The chemical problem at this site is covering hydrophobic side chains that lie among charged ones, on a surface made largely of loops. A binder has to fit leucine, isoleucine, proline and phenylalanine while accommodating nearby acids, arginines and exposed backbone. The target is a HipA N-terminal subdomain 1 domain-containing protein from Acidobacteriota, and the binder is a 69-residue minibinder that meets it with two helices.

Target sequence: MKSMMKRATEWLGMKRELKAAPDAQAEFSLVLGTLLVGVLKVIDGRWRFEYSDEFKHETDLRPLVEFPDLEKIYENEELWQFFTSRIPSTLQPDVVSVLKTEKIDDDDVVALLKRFGTRTITNPFELKYQKAAA

Starting binder: GKNTLSKEELERLLENGKENMEIFQQLAKRDPELAEKYKKRWEDDLREHLREHGKDDDFIDRFISEIQQ

Computed backbone of the complex, before any changes:
Amino acid sequence: MKSMMKRATEWLGMKRELKAAPDAQAEFSLVLGTLLVGVLKVIDGRWRFEYSDEFKHETDLRPLVEFPDLEKIYENEELWQFFTSRIPSTLQPDVVSVLKTEKIDDDDVVALLKRFGTRTITNPFELKYQKAAA
Amino acid sequence: GKNTLSKEELERLLENGKENMEIFQQLAKRDPELAEKYKKRWEDDLREHLREHGKDDDFIDRFISEIQQ
Repeated sequence: MKSMMKRATEWLGMKRELKAAPDAQAEFSLVLGTLLVGVLKVIDGRWRFEYSDEFKHETDLRPLVEFPDLEKIYENEELWQFFTSRIPSTLQPDVVSVLKTEKIDDDDVVALLKRFGTRTITNPFELKYQKAAA
Repeated sequence: GKNTLSKEELERLLENGKENMEIFQQLAKRDPELAEKYKKRWEDDLREHLREHGKDDDFIDRFISEIQQ
């Protein structure tokens, strides 16, 4: 039952798989080489993105299409497409195998982003998970 | 097999590749050596991705060439 509903939700769109748990806390750095572009956070299940000071002041690079305002702190309940595109369909057999082997829940968006989201072929930016301080 | 890319996926990769060329052009104004390094890394990654999904070298060469025109 749960697998069937999850499969139907994925067929209709990935938005429901990409909501974080209500208590989720995580931080990722978006980088281009040594240039810190911005920081993606999830705080109590809500996503937040903001550009770094370095990117705002010293780059010839254009802002990301989804984040056109360099000074704005972006917030959303759902993860933006710029980041969701890094997560493969959890229905793919090789992805299913990785999830089982590594004991990753297929609805744990933070874990999925951490495992699959570092690099993508759609753009040169890397998304690096930031470990919490011990 | 099940690893083939759909027409829509290939079109998206093509469009994203062309957008990446613009990013590399902008980065090159700041640091041309870094831009070239990242362009080559992206190209190598895309070639590997296409091979993993069953594309032969002739297809891959034409695909990359179209992105870079």

Every structure and binding effect described here is a computational prediction, with nothing measured. Each design is built on the best one so far, the incumbent, and compared with it. Target residues are labelled as such, and all others belong to the binder.

Provided L14E+N16D is present, the binder's hold on the target is predicted to tighten. Both positions are on helix 1. Residue 14 has no lasting target contact as either leucine or glutamate, and D16 rests against target T122 just as N16 does. The contacts don't explain the gain. Added negative charge may help, but neither edit can be credited alone. Both go into the new incumbent.

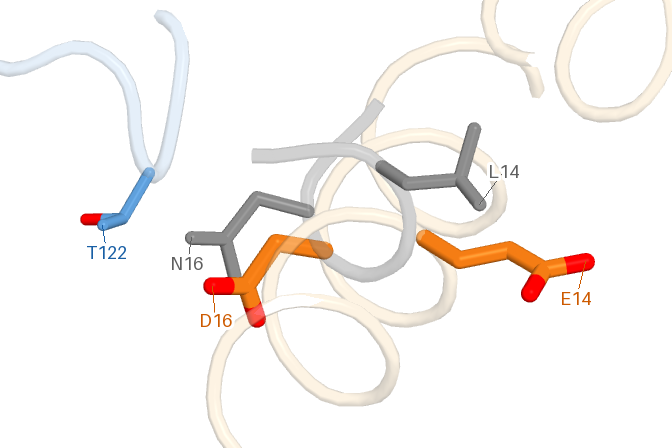
L14E+N16D near target T122, with old side chains in gray, new ones in orange and target residues in blue. Each close-up shows one of several predicted models, with close polar atoms joined by dashes; the text follows the consensus of the predictions, so the two can differ.

The predicted effect of L27F+R30A on affinity is detrimental. In the incumbent's helix 1, L27 sits against target L32 and R30 grazes target E58. The variant cannot be placed reliably, so its contacts are unknown. Phenylalanine may be too bulky for the leucine's place, or alanine may give up a useful attraction to the target's acids. Neither edit is kept.

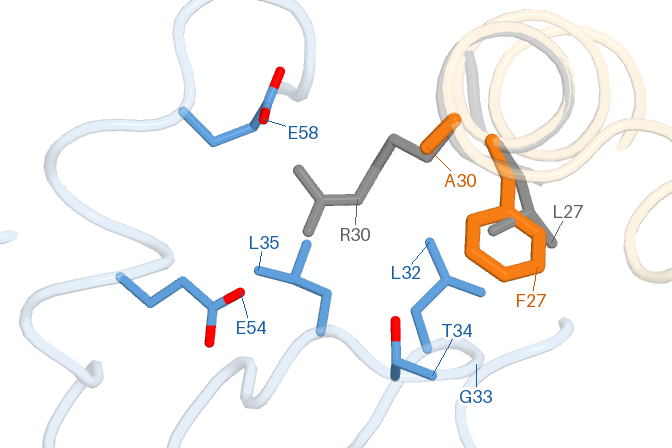
L27F+R30A laid onto the earlier design's pose, with target L32, G33, T34, L35, E54 and E58.

Following L13T+D45F, the modelled complex is less stable. L13 on helix 1 normally leans on target I121, while D45 on helix 2 forms a salt bridge with target R119. No dependable arrangement emerges for the variant. Threonine offers less hydrophobic surface and phenylalanine cannot supply a negative charge, so either loss could be responsible. The incumbent stays.

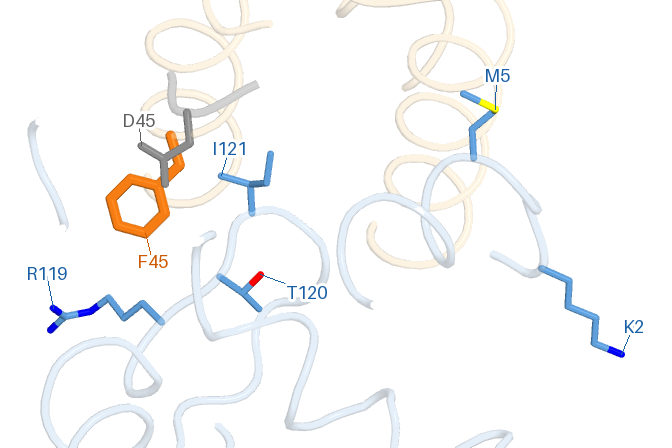
D45F with target R119, T120 and I121 among the surrounding residues.

For the binder carrying R41V, computed association is disfavored relative to the incumbent. R41 on helix 2 lies against target R119, despite their like charges, and makes a salt bridge with target E126. Valine would remove the repulsion, but it also lacks arginine's reach and is a poorer helix former. With the variant's placement uncertain, it is only an inference that these costs outweigh the relief here. R41 is retained.

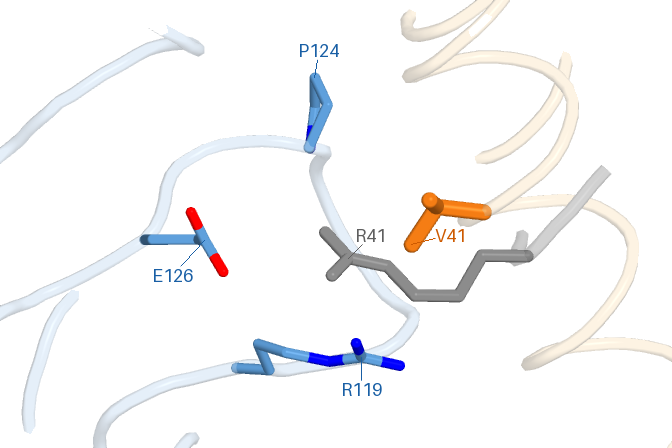
R41V beside target R119, P124 and E126.

Evaluated next is F24Y+R41Y, and this binder is predicted to bind far more weakly than the incumbent. F24 on helix 1 covers target P124, a natural pairing of an aromatic ring with proline. Tyrosine adds a hydroxyl that may be awkward to bury there, while at 41 it removes the charge that pairs with target E126. The model settles on no clear binding mode, and the two effects cannot be separated. Both edits are dropped.

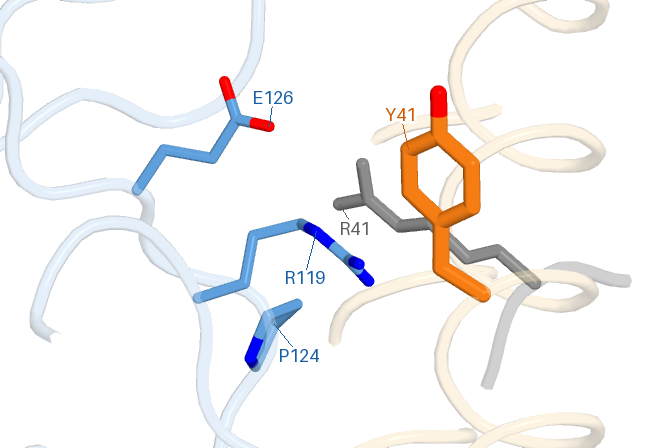
R41Y with target R119, P124 and E126.

The I23A+H53F variant is expected to bind the target far worse. I23 on helix 1 nestles against target P124 and F125, whereas H53 on helix 2 makes no regular contact. The variant has no trustworthy docked structure. Shrinking isoleucine to alanine plausibly leaves a gap over the hydrophobic patch, although the new phenylalanine could also contribute. The incumbent is unchanged.

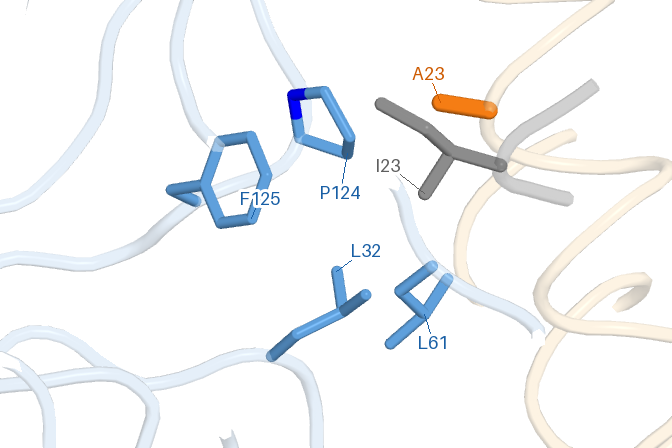
I23A facing target L32, L61, P124 and F125.

Provided D45R+E48K is present, the binder's predicted hold loosens sharply. Both edits turn helix 2 acids into bases. D45 is the salt-bridge partner of target R119, while E48 has no consistent partner on the target. The new contacts cannot be assigned, but replacing an attraction to that arginine with a repulsion is a likely cause. This fits the earlier loss with L13T+D45F, though neither design isolates position 45. Both acids stay.

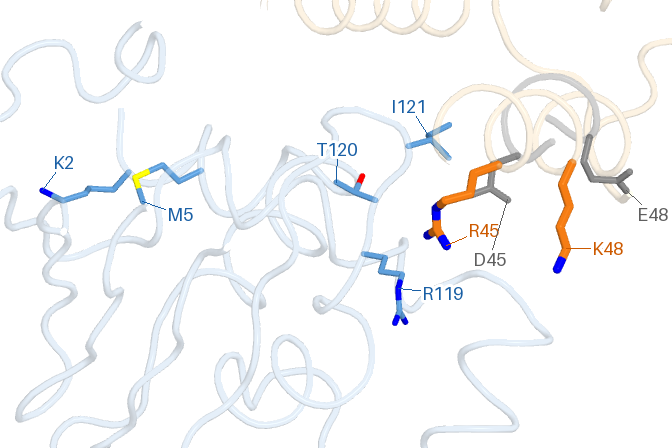
D45R+E48K near target K2, M5, R119, T120 and I121.

The computed effect of Q26R on affinity is beneficial. Q26 on helix 1 touches target L61. Arginine extends along target D60, L61 and R62 and donates a hydrogen bond to the backbone of target D60. The wider contact apparently outweighs bringing a positive charge close to target R62. R26 joins the incumbent.

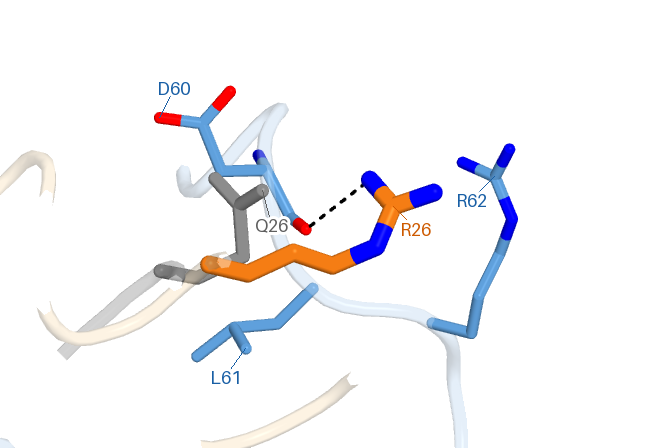
Q26R alongside target D60, L61 and R62.

Following L13M, the complex is predicted to be less stable. Leucine contacts target I121, but methionine keeps no steady hold on the target. Both are hydrophobic, so the difference is probably one of shape and flexibility: branched leucine presents a compact surface, while methionine has more conformations to give up. L13 remains.

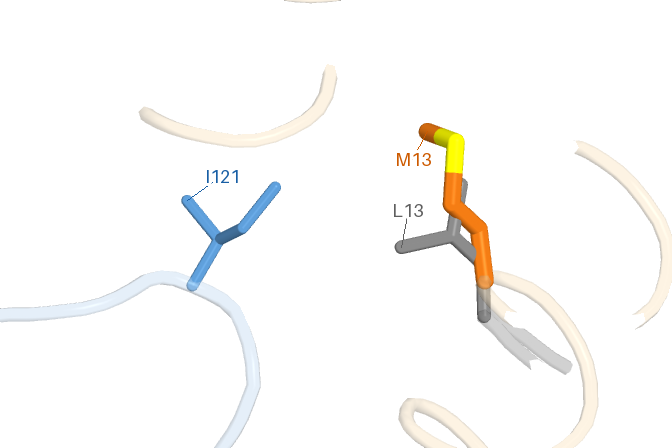
L13M near target I121.

For the binder carrying L34V, modelled association is favored over the incumbent. L34 on helix 2 presses on target G33, and the shorter valine only brushes it. Glycine leaves its backbone exposed, and a smaller side chain may let the helix settle more comfortably beside it, but no new contact accounts for the gain. V34 is carried forward.

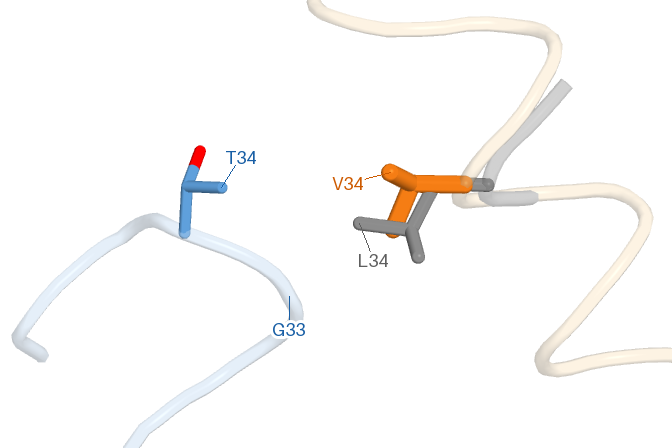
L34V next to target G33 and T34.

On evaluation, E22K+K29F gives a binder expected to bind more weakly than the incumbent. On helix 1, the salt bridge from E22 to target R62 gives way to two positive charges side by side. K29 lightly touches target D60, and phenylalanine finds no lasting contact in its place. R26 also loses its hydrogen bond to the backbone of target D60. The charge reversal is the likelier culprit, though it is not tested alone. Neither edit is kept.

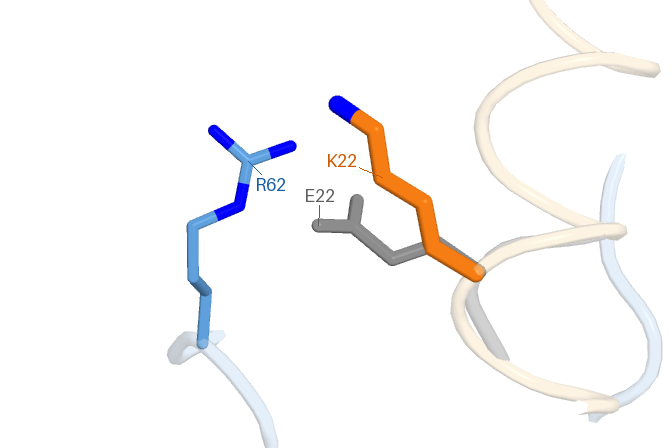
E22K beside target R62, with the old binder laid onto the new pose.

The L13M+R41V variant binds far worse, according to the prediction. Residue 13 now only skims target I121, whether leucine or methionine. V41 loses the salt bridge and packing with target E126 and scarcely reaches target R119. Nearby, Y38 loses its contact with target L32 and its hydrogen bond to the backbone of target G33. N20 gains contact with target P124, evidently too little to compensate. Each edit is also unfavorable alone in an earlier design, and the pair is discarded.

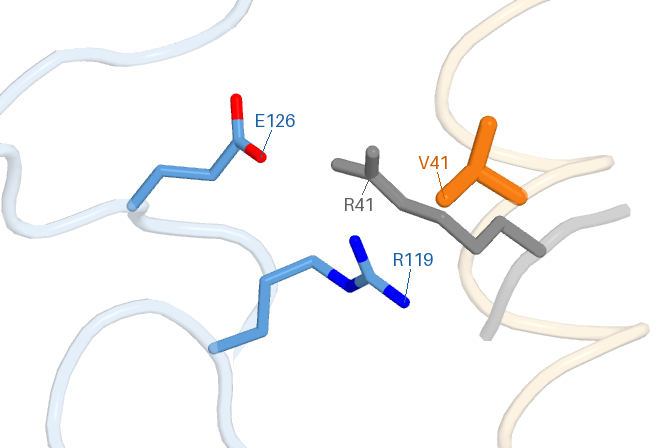
R41V with target R119 and E126.

Provided R26M+L46F is present, the hold on the target is expected to loosen. Methionine still lies against target D60 and L61, but its side chain cannot donate the backbone hydrogen bond and it no longer contacts target R62. On helix 2, residue 46 meets target I121 as either leucine or phenylalanine. The cost could come from the lost polar group at 26 or the added bulk at 46. The incumbent stands.

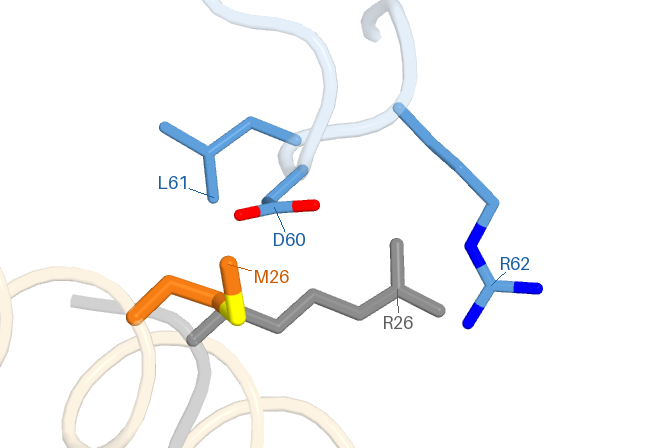
R26M against target D60, L61 and R62.

The predicted effect of Y38V+H49Y on affinity is strongly beneficial. Both edits are on helix 2. Y38 covers target L32 and G33, with hydrogen bonds to that glycine's backbone and to target E126, whereas valine just grazes target L32, G33 and P124. Y49 rests on target I121 as the histidine does. Elsewhere, N20 gains packing against target P124, and V34 against target G33.

Removing a bulky ring may let the helices seat differently, or tyrosine may cover the isoleucine better than histidine can. No design separates these possibilities, but losing hydrogen bonds clearly need not mean a worse prediction. Both edits enter the incumbent.

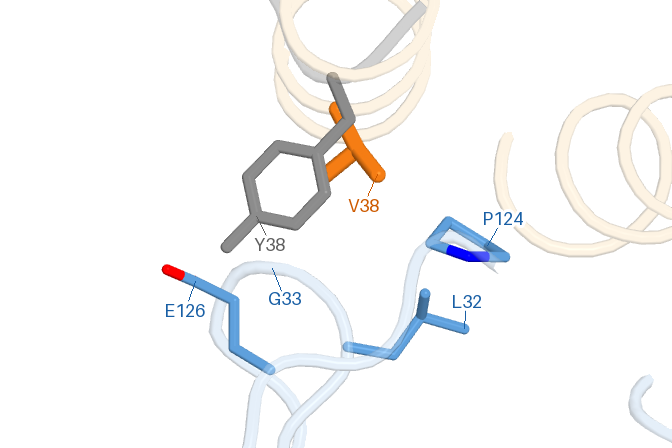
Y38V among target L32, G33, P124 and E126.

Following Q25A+R26Q, the modelled complex is about equally stable. Residue 25 on helix 1 has no persistent target contact before or after. Glutamine at 26 keeps contact with target D60 and L61, giving up the backbone hydrogen bond but also the close approach to target R62. Arginine's earlier advantage may matter less in this background, or helix-favoring alanine may offset its loss. The incumbent keeps Q25 and R26.

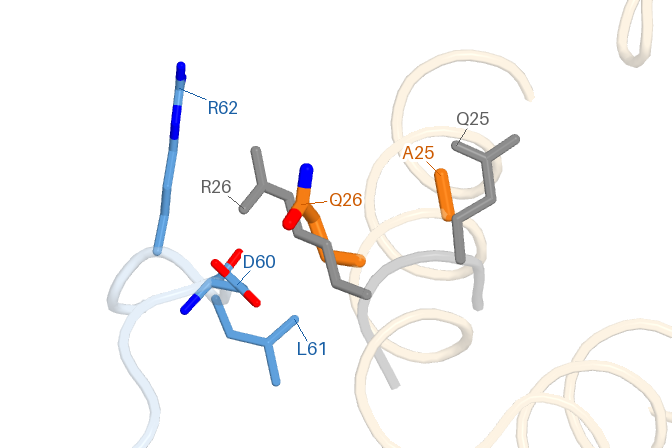
Q25A+R26Q near target D60, L61 and R62.

For the binder carrying R26N+R41A, predicted association is roughly on par with the incumbent. Asparagine preserves the backbone hydrogen bond and packing at target D60, while letting go of target L61 and R62. A41 loses the salt bridge to target E126, but it removes the like-charge pairing with target R119 and makes a backbone hydrogen bond with that residue instead. The salt bridge therefore looks dispensable here. The earlier losses involving valine and tyrosine may reflect their shapes or their different neighbors, including Y38. Neither edit is adopted.

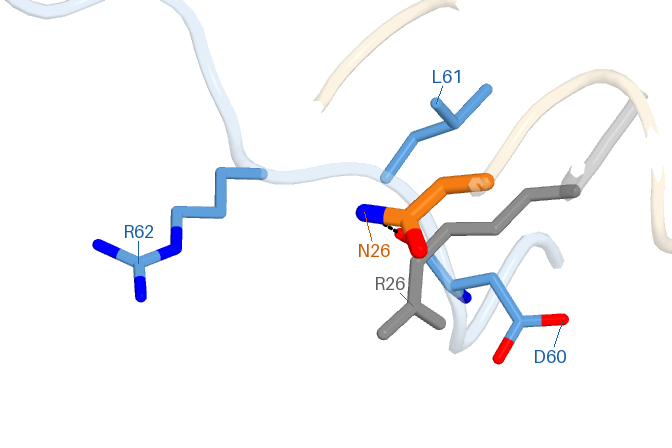
R26N beside target D60, L61 and R62.

The best design overall is the incumbent carrying L14E+N16D+Q26R+L34V+Y38V+H49Y. It is predicted to bind far better than the start, and its interface is modelled with confidence.

Final binder: GKNTLSKEELERLEEDGKENMEIFQRLAKRDPEVAEKVKKRWEDDLREYLREHGKDDDFIDRFISEIQQ

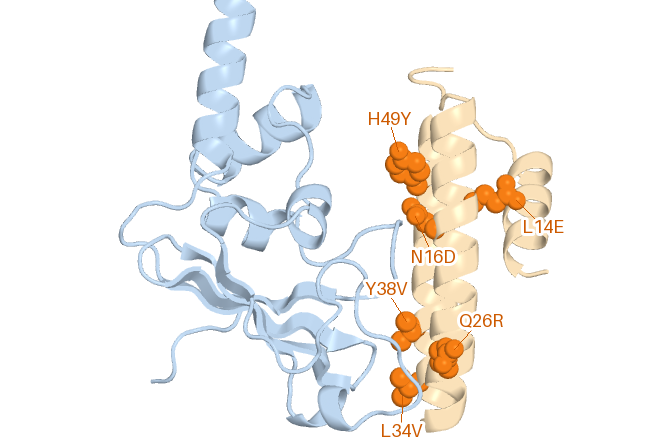
The whole final complex, with the target in pale blue, the binder in pale orange and side chains that differ from the start as orange spheres.

Against this target, the predictions favor a hydrophobic center in which I23, F24 and L27 cover target L32, P124 and F125, with L13 and Y49 on target I121. They favor compact valines at 34 and 38 near target G33, although V38 is supported only together with Y49. Likewise, D16 against target T122 is supported only together with E14. N20 and W42 hydrogen-bond to the backbone of target T122 and I121 respectively, but no edit tests them.

Around that center, the favored design pairs E22 with target R62, D45 with target R119, and R30 with target E54 and E58, while K29 rests on target D60. Position 26 does well with a polar hydrogen-bond donor: arginine, or glutamine or asparagine in the later combinations. Position 41 accepts arginine or, alongside N26, alanine.

The predictions disfavor methionine at 13 and valine at 41 in the backgrounds tried. On the less certain evidence of paired edits, they also argue against positive charges at 22 or 45, trimming I23 to alanine, and introducing aromatic rings at 27, 41 or 45.